Engineer: The target is histidine phosphotransferase from Rhodobacterales: MGTPPSPEMALMADSVNNANARIRFFRVAFGKASGGQGVPLGEVQSILRDMSLSSRIRYEFQSDSAPDRAELRTAFLALLCVEQTLPMGGEIGIRLESTGWAVTGKGPRIRQDEALWAHLSDANATSTELSPGQVQFGLLSGHLRQMGRSADISFTETSAQIAF

The starting minibinder is: NNSSEPSPNETEEEKVERLLGIRIEGVAKELYKKFDVAYKKFKKSKSKTKKLDELEKKFLKVKNQ

Structure prediction before any mutation:
Amino acid sequence: MGTPPSPEMALMADSVNNANARIRFFRVAFGKASGGQGVPLGEVQSILRDMSLSSRIRYEFQSDSAPDRAELRTAFLALLCVEQTLPMGGEIGIRLESTGWAVTGKGPRIRQDEALWAHLSDANATSTELSPGQVQFGLLSGHLRQMGRSADISFTETSAQIAF
Amino acid sequence: NNSSEPSPNETEEEKVERLLGIRIEGVAKELYKKFDVAYKKFKKSKSKTKKLDELEKKFLKVKNQ
């Protein structure tokens, strides 16, 4: 092996780096946050760049300024919700602008589970238990309510977006 | 390996830690499956073990978070 690593070893290295990034991502999405704390742009971009390694989804982040940690937590939860719509992979972008946040998934196939997504618009949708892979819907709904915001949701044949 | 079931009087902080733990465990399990397949393939091909040892160390670090 005095040459480039085998395809299997290269894939494993990317998979390890991806796993590390997903743990960093989850520490933000499921962590505690107080408003007024910023997260460096480079750190956010590093997490999403490495999450794209060995993945069927490419992630991007665009913002002119360091995001507030509590708002970033909410955007990361929205990213997890949008991931549920991309069974065949695709891309997810998070954009922060003066008008607010937009988390947009694009792919060849968009799956929408109406009952699942109702958790984002129905404050009383607590009777339906979410699986461990779906808890982001309840958490996102709760955080938006605490922030005094609501989710603007739109779907096309090839895209899903949560804006707030 | 711990149960992922909530306690009856779970606080919000305990819920957040439990949910985080479930996600981290899922990442580790997925990585372990990929590593096991790749490791067995390298053993058959007599690949250099130094690079594989480095990957095992990184995998264990992820699993233990």

Analyst: All structures and binding effects here are computed predictions, not measurements.

Engineer: Does Phe35→Leu give the starting binder better affinity?

Analyst: Yes, better predicted affinity, so this mutant becomes the current lead. In the binder's first helix, phenylalanine rests on target Met12, whereas leucine meets target Val16 and Ala19. The binder shifts, bringing its Val16 against target Gly138 and its Leu20 against target Val135 and Leu139, while its Phe42 leaves target Glu8. The smaller side chain may let the helix settle better.

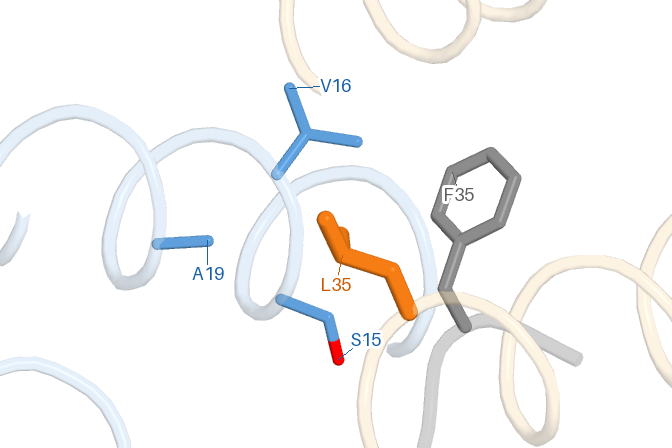
Phe35→Leu, with the old binder overlaid on the new pose, the old side chain gray, the new one orange, and target Ser15, Val16 and Ala19 blue. Only one of the repeated predictions is pictured each time, with dashes for its possible hydrogen bonds; only those that persist from model to model count as bonds in the text.

Engineer: Does Lys48→Tyr make it a better binder?

Analyst: No, it is predicted to be worse than the current lead. Neither residue at this second-helix position keeps a steady hold on the target. Binder Lys15 gains a hydrogen bond to the backbone of target Ser127, so the contacts leave the decline unexplained.

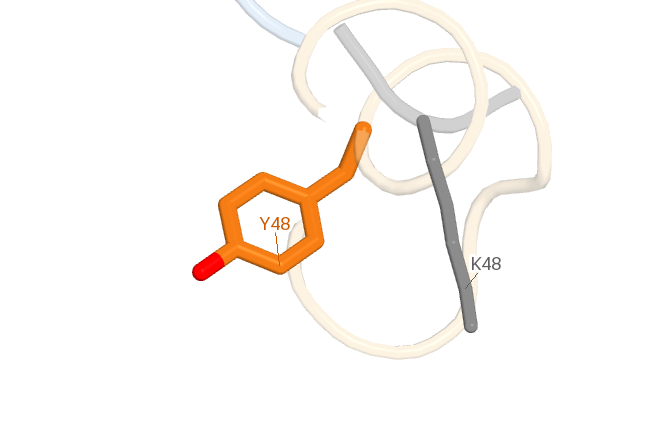
Lys48→Tyr, with the old binder overlaid on the new pose and no target residue near enough to draw.

Engineer: Is complex formation favoured or disfavoured by Arg23→His?

Analyst: Strongly disfavoured in the model. This first-helix arginine lies against target Phe30, Pro132, Gly133 and Val135, and hydrogen-bonds to target Gln136 and the backbone of Pro132 and Gly133. Histidine keeps the packing but loses those bonds, probably because it lacks arginine's reach and array of donors.

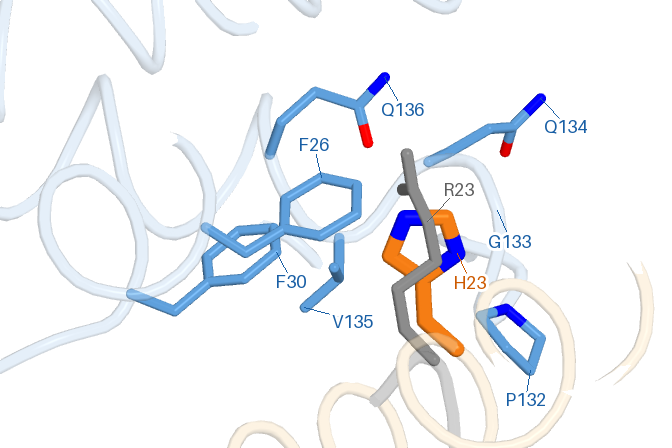
Arg23→His beside target Phe26, Phe30 and Pro132 through Gln136.

Engineer: How does binding shift, if at all, with Glu30→Asp?

Analyst: Predicted binding hardly shifts, and the swap is not kept. The glutamate, in the first helix, only grazes target Arg22, and the shorter aspartate has no lasting contact. New contacts elsewhere, including binder Ala38 with target Leu11, bring no net benefit.

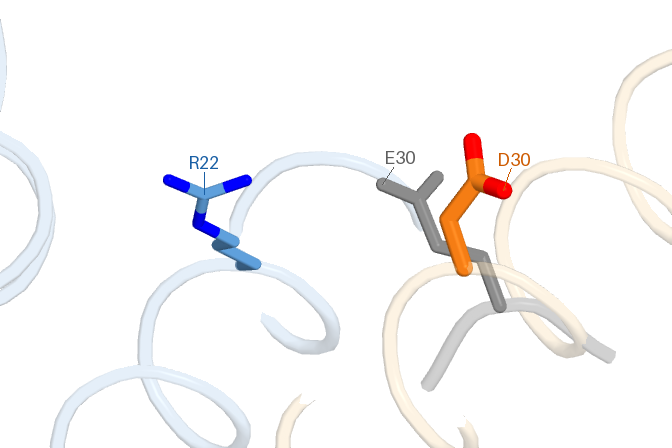
Glu30→Asp with target Arg22.

Engineer: Does Arg23→Val give better affinity than the current lead has?

Analyst: No, far poorer predicted affinity. The mutant cannot be placed reliably on the target, so its contacts are unknown. Valine's short, nonpolar side chain cannot supply arginine's hydrogen bonds, which is a likely cause.

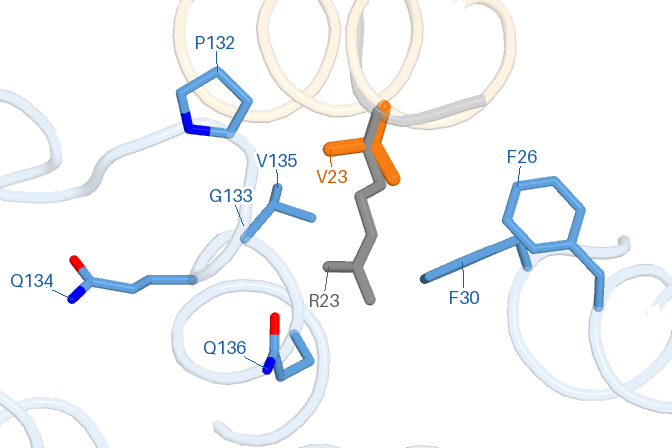
Arg23→Val with target Phe26, Phe30 and Pro132 through Gln136.

Engineer: Does Leu20→Trp improve the binder?

Analyst: No, it is expected to bind less well. Leucine, in the first helix, nestles against target Phe30, Val135 and Leu139. Tryptophan keeps these and adds target Phe26, but binder Arg23 loses its contact with target Phe30. The bulky ring may disturb that neighbour more than the extra packing repays.

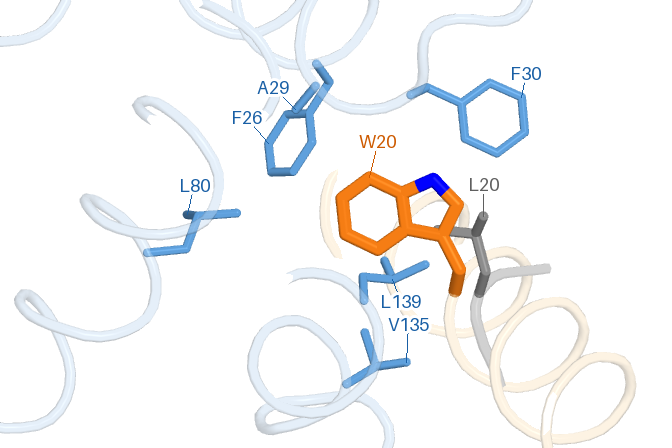
Leu20→Trp among target Phe26, Phe30, Val135 and Leu139.

Engineer: Does Val16→Ser in the binder favour or disfavour the complex?

Analyst: It disfavours it, by prediction. This first-helix valine sits against target Gly138 and Leu139, while serine merely brushes target Val135 and Leu139. Binder Leu19 and Leu20 also lose target Val135. A small polar residue seems to loosen this hydrophobic cluster.

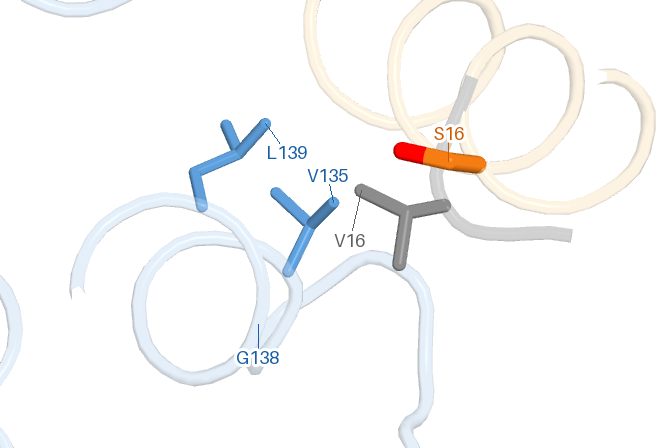
Val16→Ser near target Val135, Gly138 and Leu139.

Engineer: Can you tell me how binding shifts with Phe42→His?

Analyst: Predicted binding shifts sharply upward, and this mutant, still carrying Leu35, becomes the current lead. Late in the first helix, phenylalanine touches target Met12; histidine instead hydrogen-bonds to target Glu8. A polar ring plausibly suits that acidic neighbour. The binder also moves: its Val16 and Leu19 gain target Phe30 and its Leu20 gains target Phe26, while its Val16 leaves target Gly138 and Leu139. That repacking may contribute too.

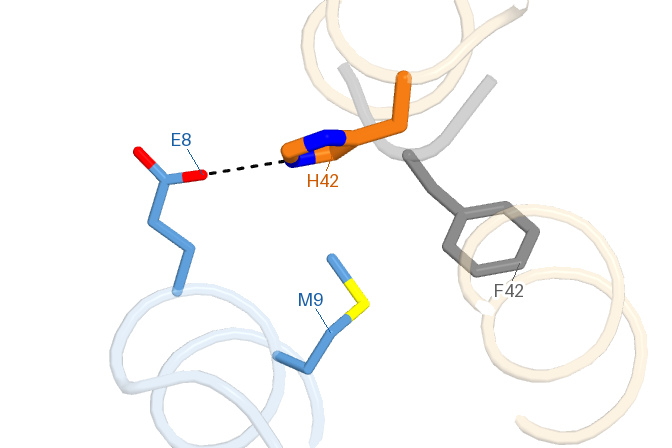
Phe42→His near target Glu8 and Met9, with the old binder overlaid on the new pose.

Engineer: Does Lys51→Ala give better affinity than this new lead has?

Analyst: No, computed affinity is about equal, so lysine stays. From the second helix it leans on target Met9, which alanine scarcely reaches. The backbone of binder Gln65 gains a hydrogen bond to target Arg27. Either the lysine contact matters little or its loss is offset.

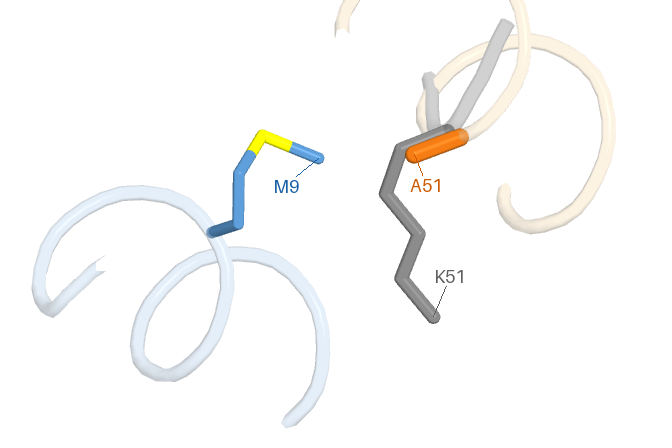
Lys51→Ala beside target Met9.

Engineer: Does Arg23→His make a better binder now that His42 is present?

Analyst: No, a far worse one in the prediction. Here arginine lies against target Phe26 and Phe30 and hydrogen-bonds to target Gln136 and the Pro132 backbone. With histidine, no dependable binding arrangement emerges, suggesting that arginine anchors this pose as well.

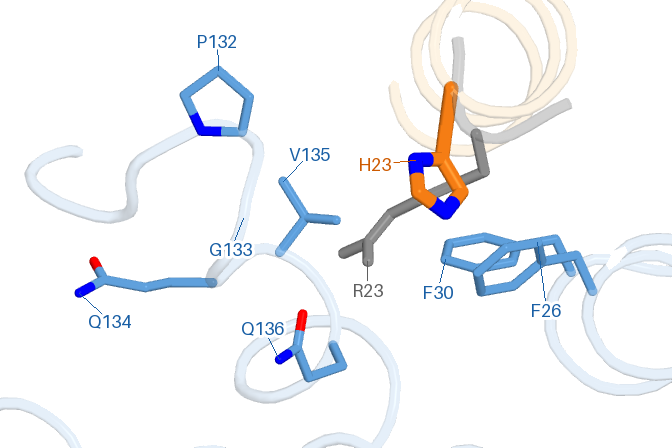
Arg23→His overlaid on the earlier design's pose, with target Phe26, Phe30 and Pro132 through Gln136.

Engineer: Is complex formation favoured or disfavoured by Val16→Ser in the current lead?

Analyst: Neither; predicted formation is essentially unaffected, and valine stays. Binder Val16 now rests on target Phe30, which serine only skims. The same swap hurts when valine sits against target Gly138 and Leu139, so its cost appears to depend on the pose.

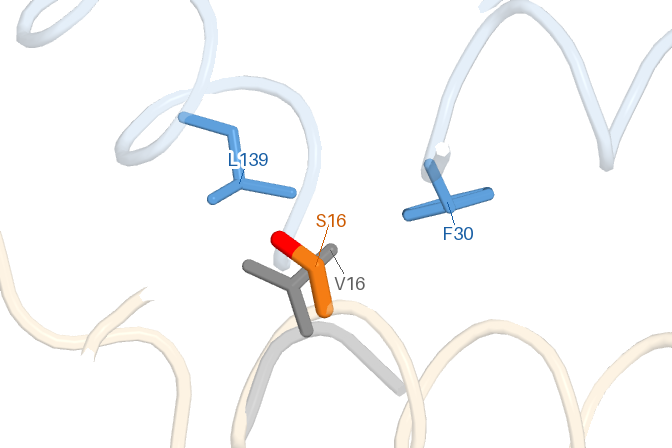
Val16→Ser near target Phe30 and Leu139.

Engineer: How does the current lead's binding respond to Arg23→Val?

Analyst: Modelled binding falls steeply. Arginine's hydrogen bonds to target Pro132 and Gln136 are impossible for a valine side chain, and the mutant again has no trustworthy placement. Hydrophobic character alone seems insufficient here, despite the target's nearby aromatic rings.

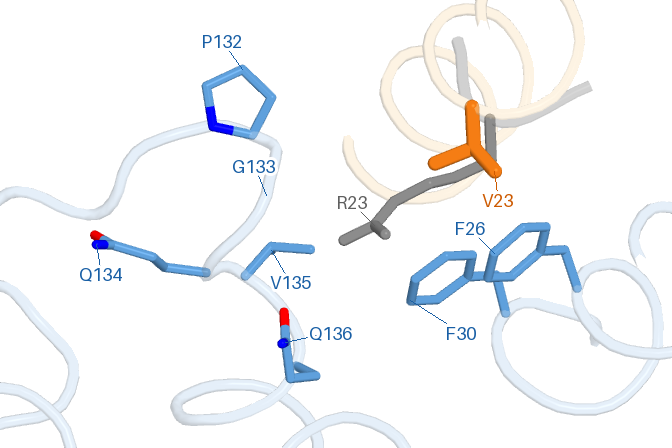
Arg23→Val alongside target Phe26, Phe30 and Pro132 through Gln136.

Engineer: Does Lys63→Phe raise affinity above the current lead's?

Analyst: No, expected affinity is much the same, and the lead stands. Near the end of the second helix, both residues touch target Ile23 and hydrogen-bond through their backbone to target Arg27. A backbone bond needs no particular side chain, which may explain the tolerance.

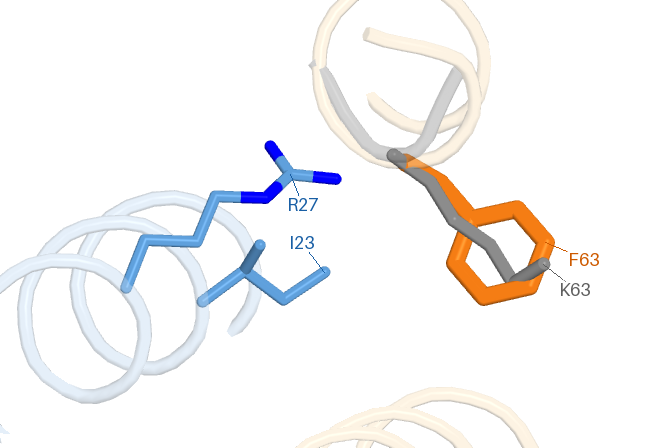
Lys63→Phe beside target Ile23 and Arg27.

Engineer: Does Leu35→Ile make this a better binder?

Analyst: No, predicted binding is far worse. In the current lead, leucine sits against target Met12; isoleucine loses that and only grazes target Ala19. The two are equal in size, but isoleucine branches closer to the backbone, a shape that may fit this site and the helix less well.

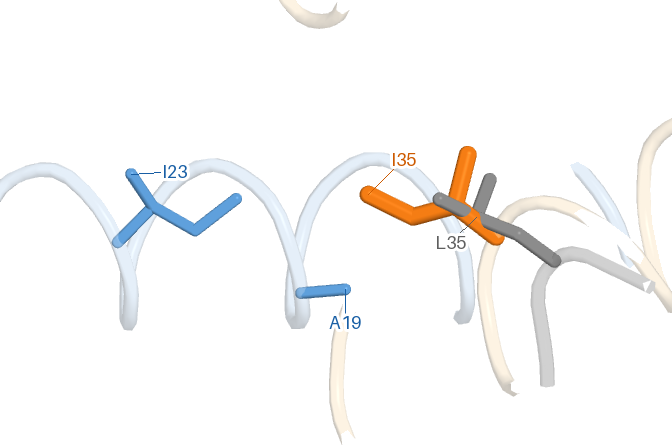
Leu35→Ile near target Ala19 and Ile23, with the old binder overlaid on the new pose.

Engineer: Is the complex favoured or disfavoured by Leu55→Phe?

Analyst: Heavily disfavoured, as computed. Leucine in the second helix fits against target Met12 and Ala13, but phenylalanine ends up on target Ile23 as the binder moves. Binder Val27 loses target Ile23, and binder Lys34 loses target Met12. The ring is probably too large for leucine's place.

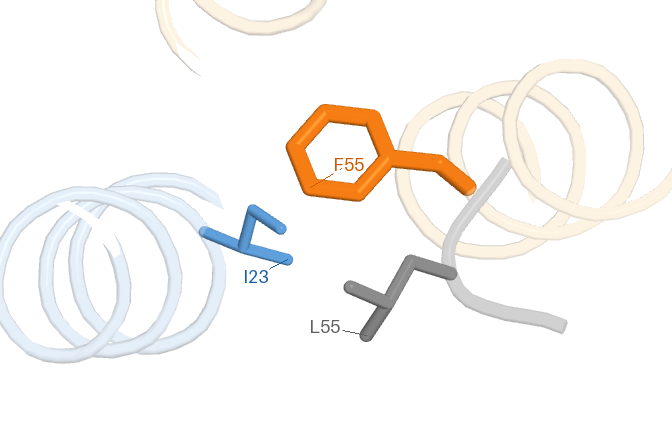
Leu55→Phe near target Ile23, with the old binder overlaid on the new pose.

Engineer: Which way, if any, does binding move with Leu31→Phe?

Analyst: Predicted binding stays about level, so leucine remains. From the first helix it contacts target Ser15, Val16 and Ala19; phenylalanine keeps the latter two and trades Ser15 for Met12. This site apparently has room for a ring without rewarding it.

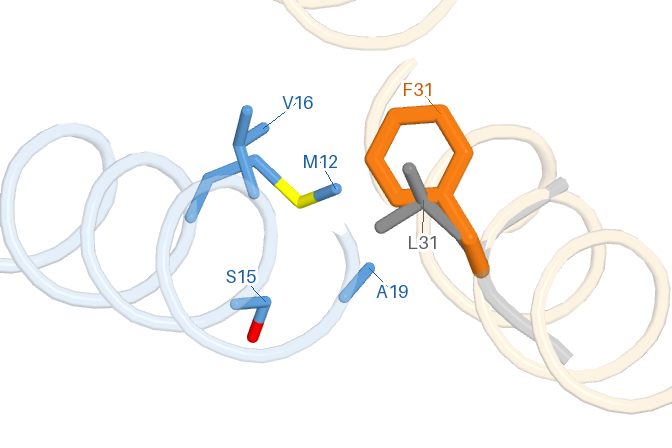
Leu31→Phe among target Met12, Ser15, Val16 and Ala19.

Engineer: Does Ile24→Arg give better affinity than the current lead has?

Analyst: No, much poorer predicted affinity. This first-helix isoleucine rests on target Ile23, whereas arginine hydrogen-bonds to the backbone of target Phe30. The binder repositions, its Val16 and Leu19 leaving target Phe30 and its Leu20 leaving target Phe26. New contacts, including binder Glu12 with target Ser127, apparently cannot repay the lost hydrophobic packing.

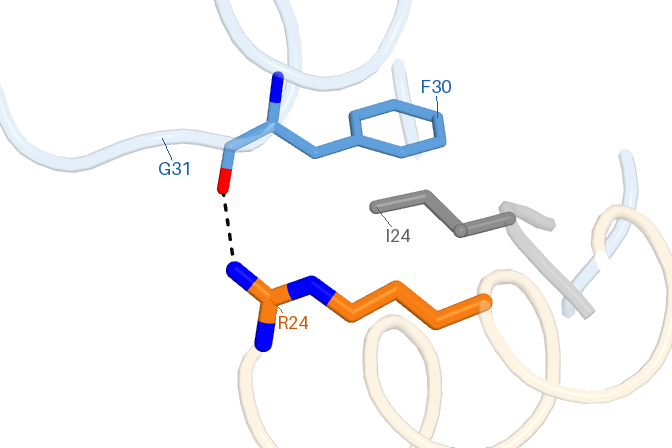
Ile24→Arg near target Phe30 and Gly31, with the old binder overlaid on the new pose.

Engineer: Which design is best overall?

Analyst: Phe35→Leu + Phe42→His, which has a confidently modelled interface and is predicted to bind far better than the starting binder: NNSSEPSPNETEEEKVERLLGIRIEGVAKELYKKLDVAYKKHKKSKSKTKKLDELEKKFLKVKNQ

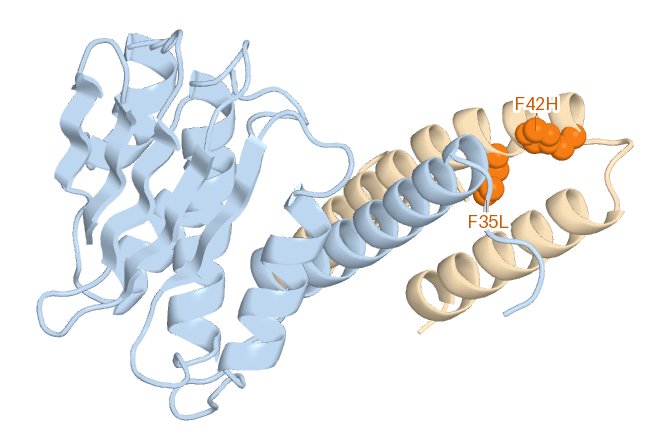
The whole final complex, with the target pale blue, the binder pale orange, and binder Leu35 and His42 as orange spheres.

Engineer: What does this target want from a binder?

Analyst: The predictions favour a hydrophobic face along target Met12, Ala19, Ile23, Phe26 and Phe30, with polar anchors toward either end. One is binder Arg23, whose long side chain hydrogen-bonds to target Gln136 and the Pro132 backbone. The other is binder His42, bonding to target Glu8. For the binder's hydrophobic face, they favour medium-sized aliphatic residues: leucine at 20, 35 and 55, and isoleucine at 24.

They argue against histidine or valine at binder position 23, large rings at 20, 35 or 55, isoleucine at 35, arginine at 24 and, for unclear reasons, tyrosine at 48. Valine is safer than serine at 16, depending on the pose. The swaps tried at binder positions 30, 31, 51 and 63 make little predicted difference.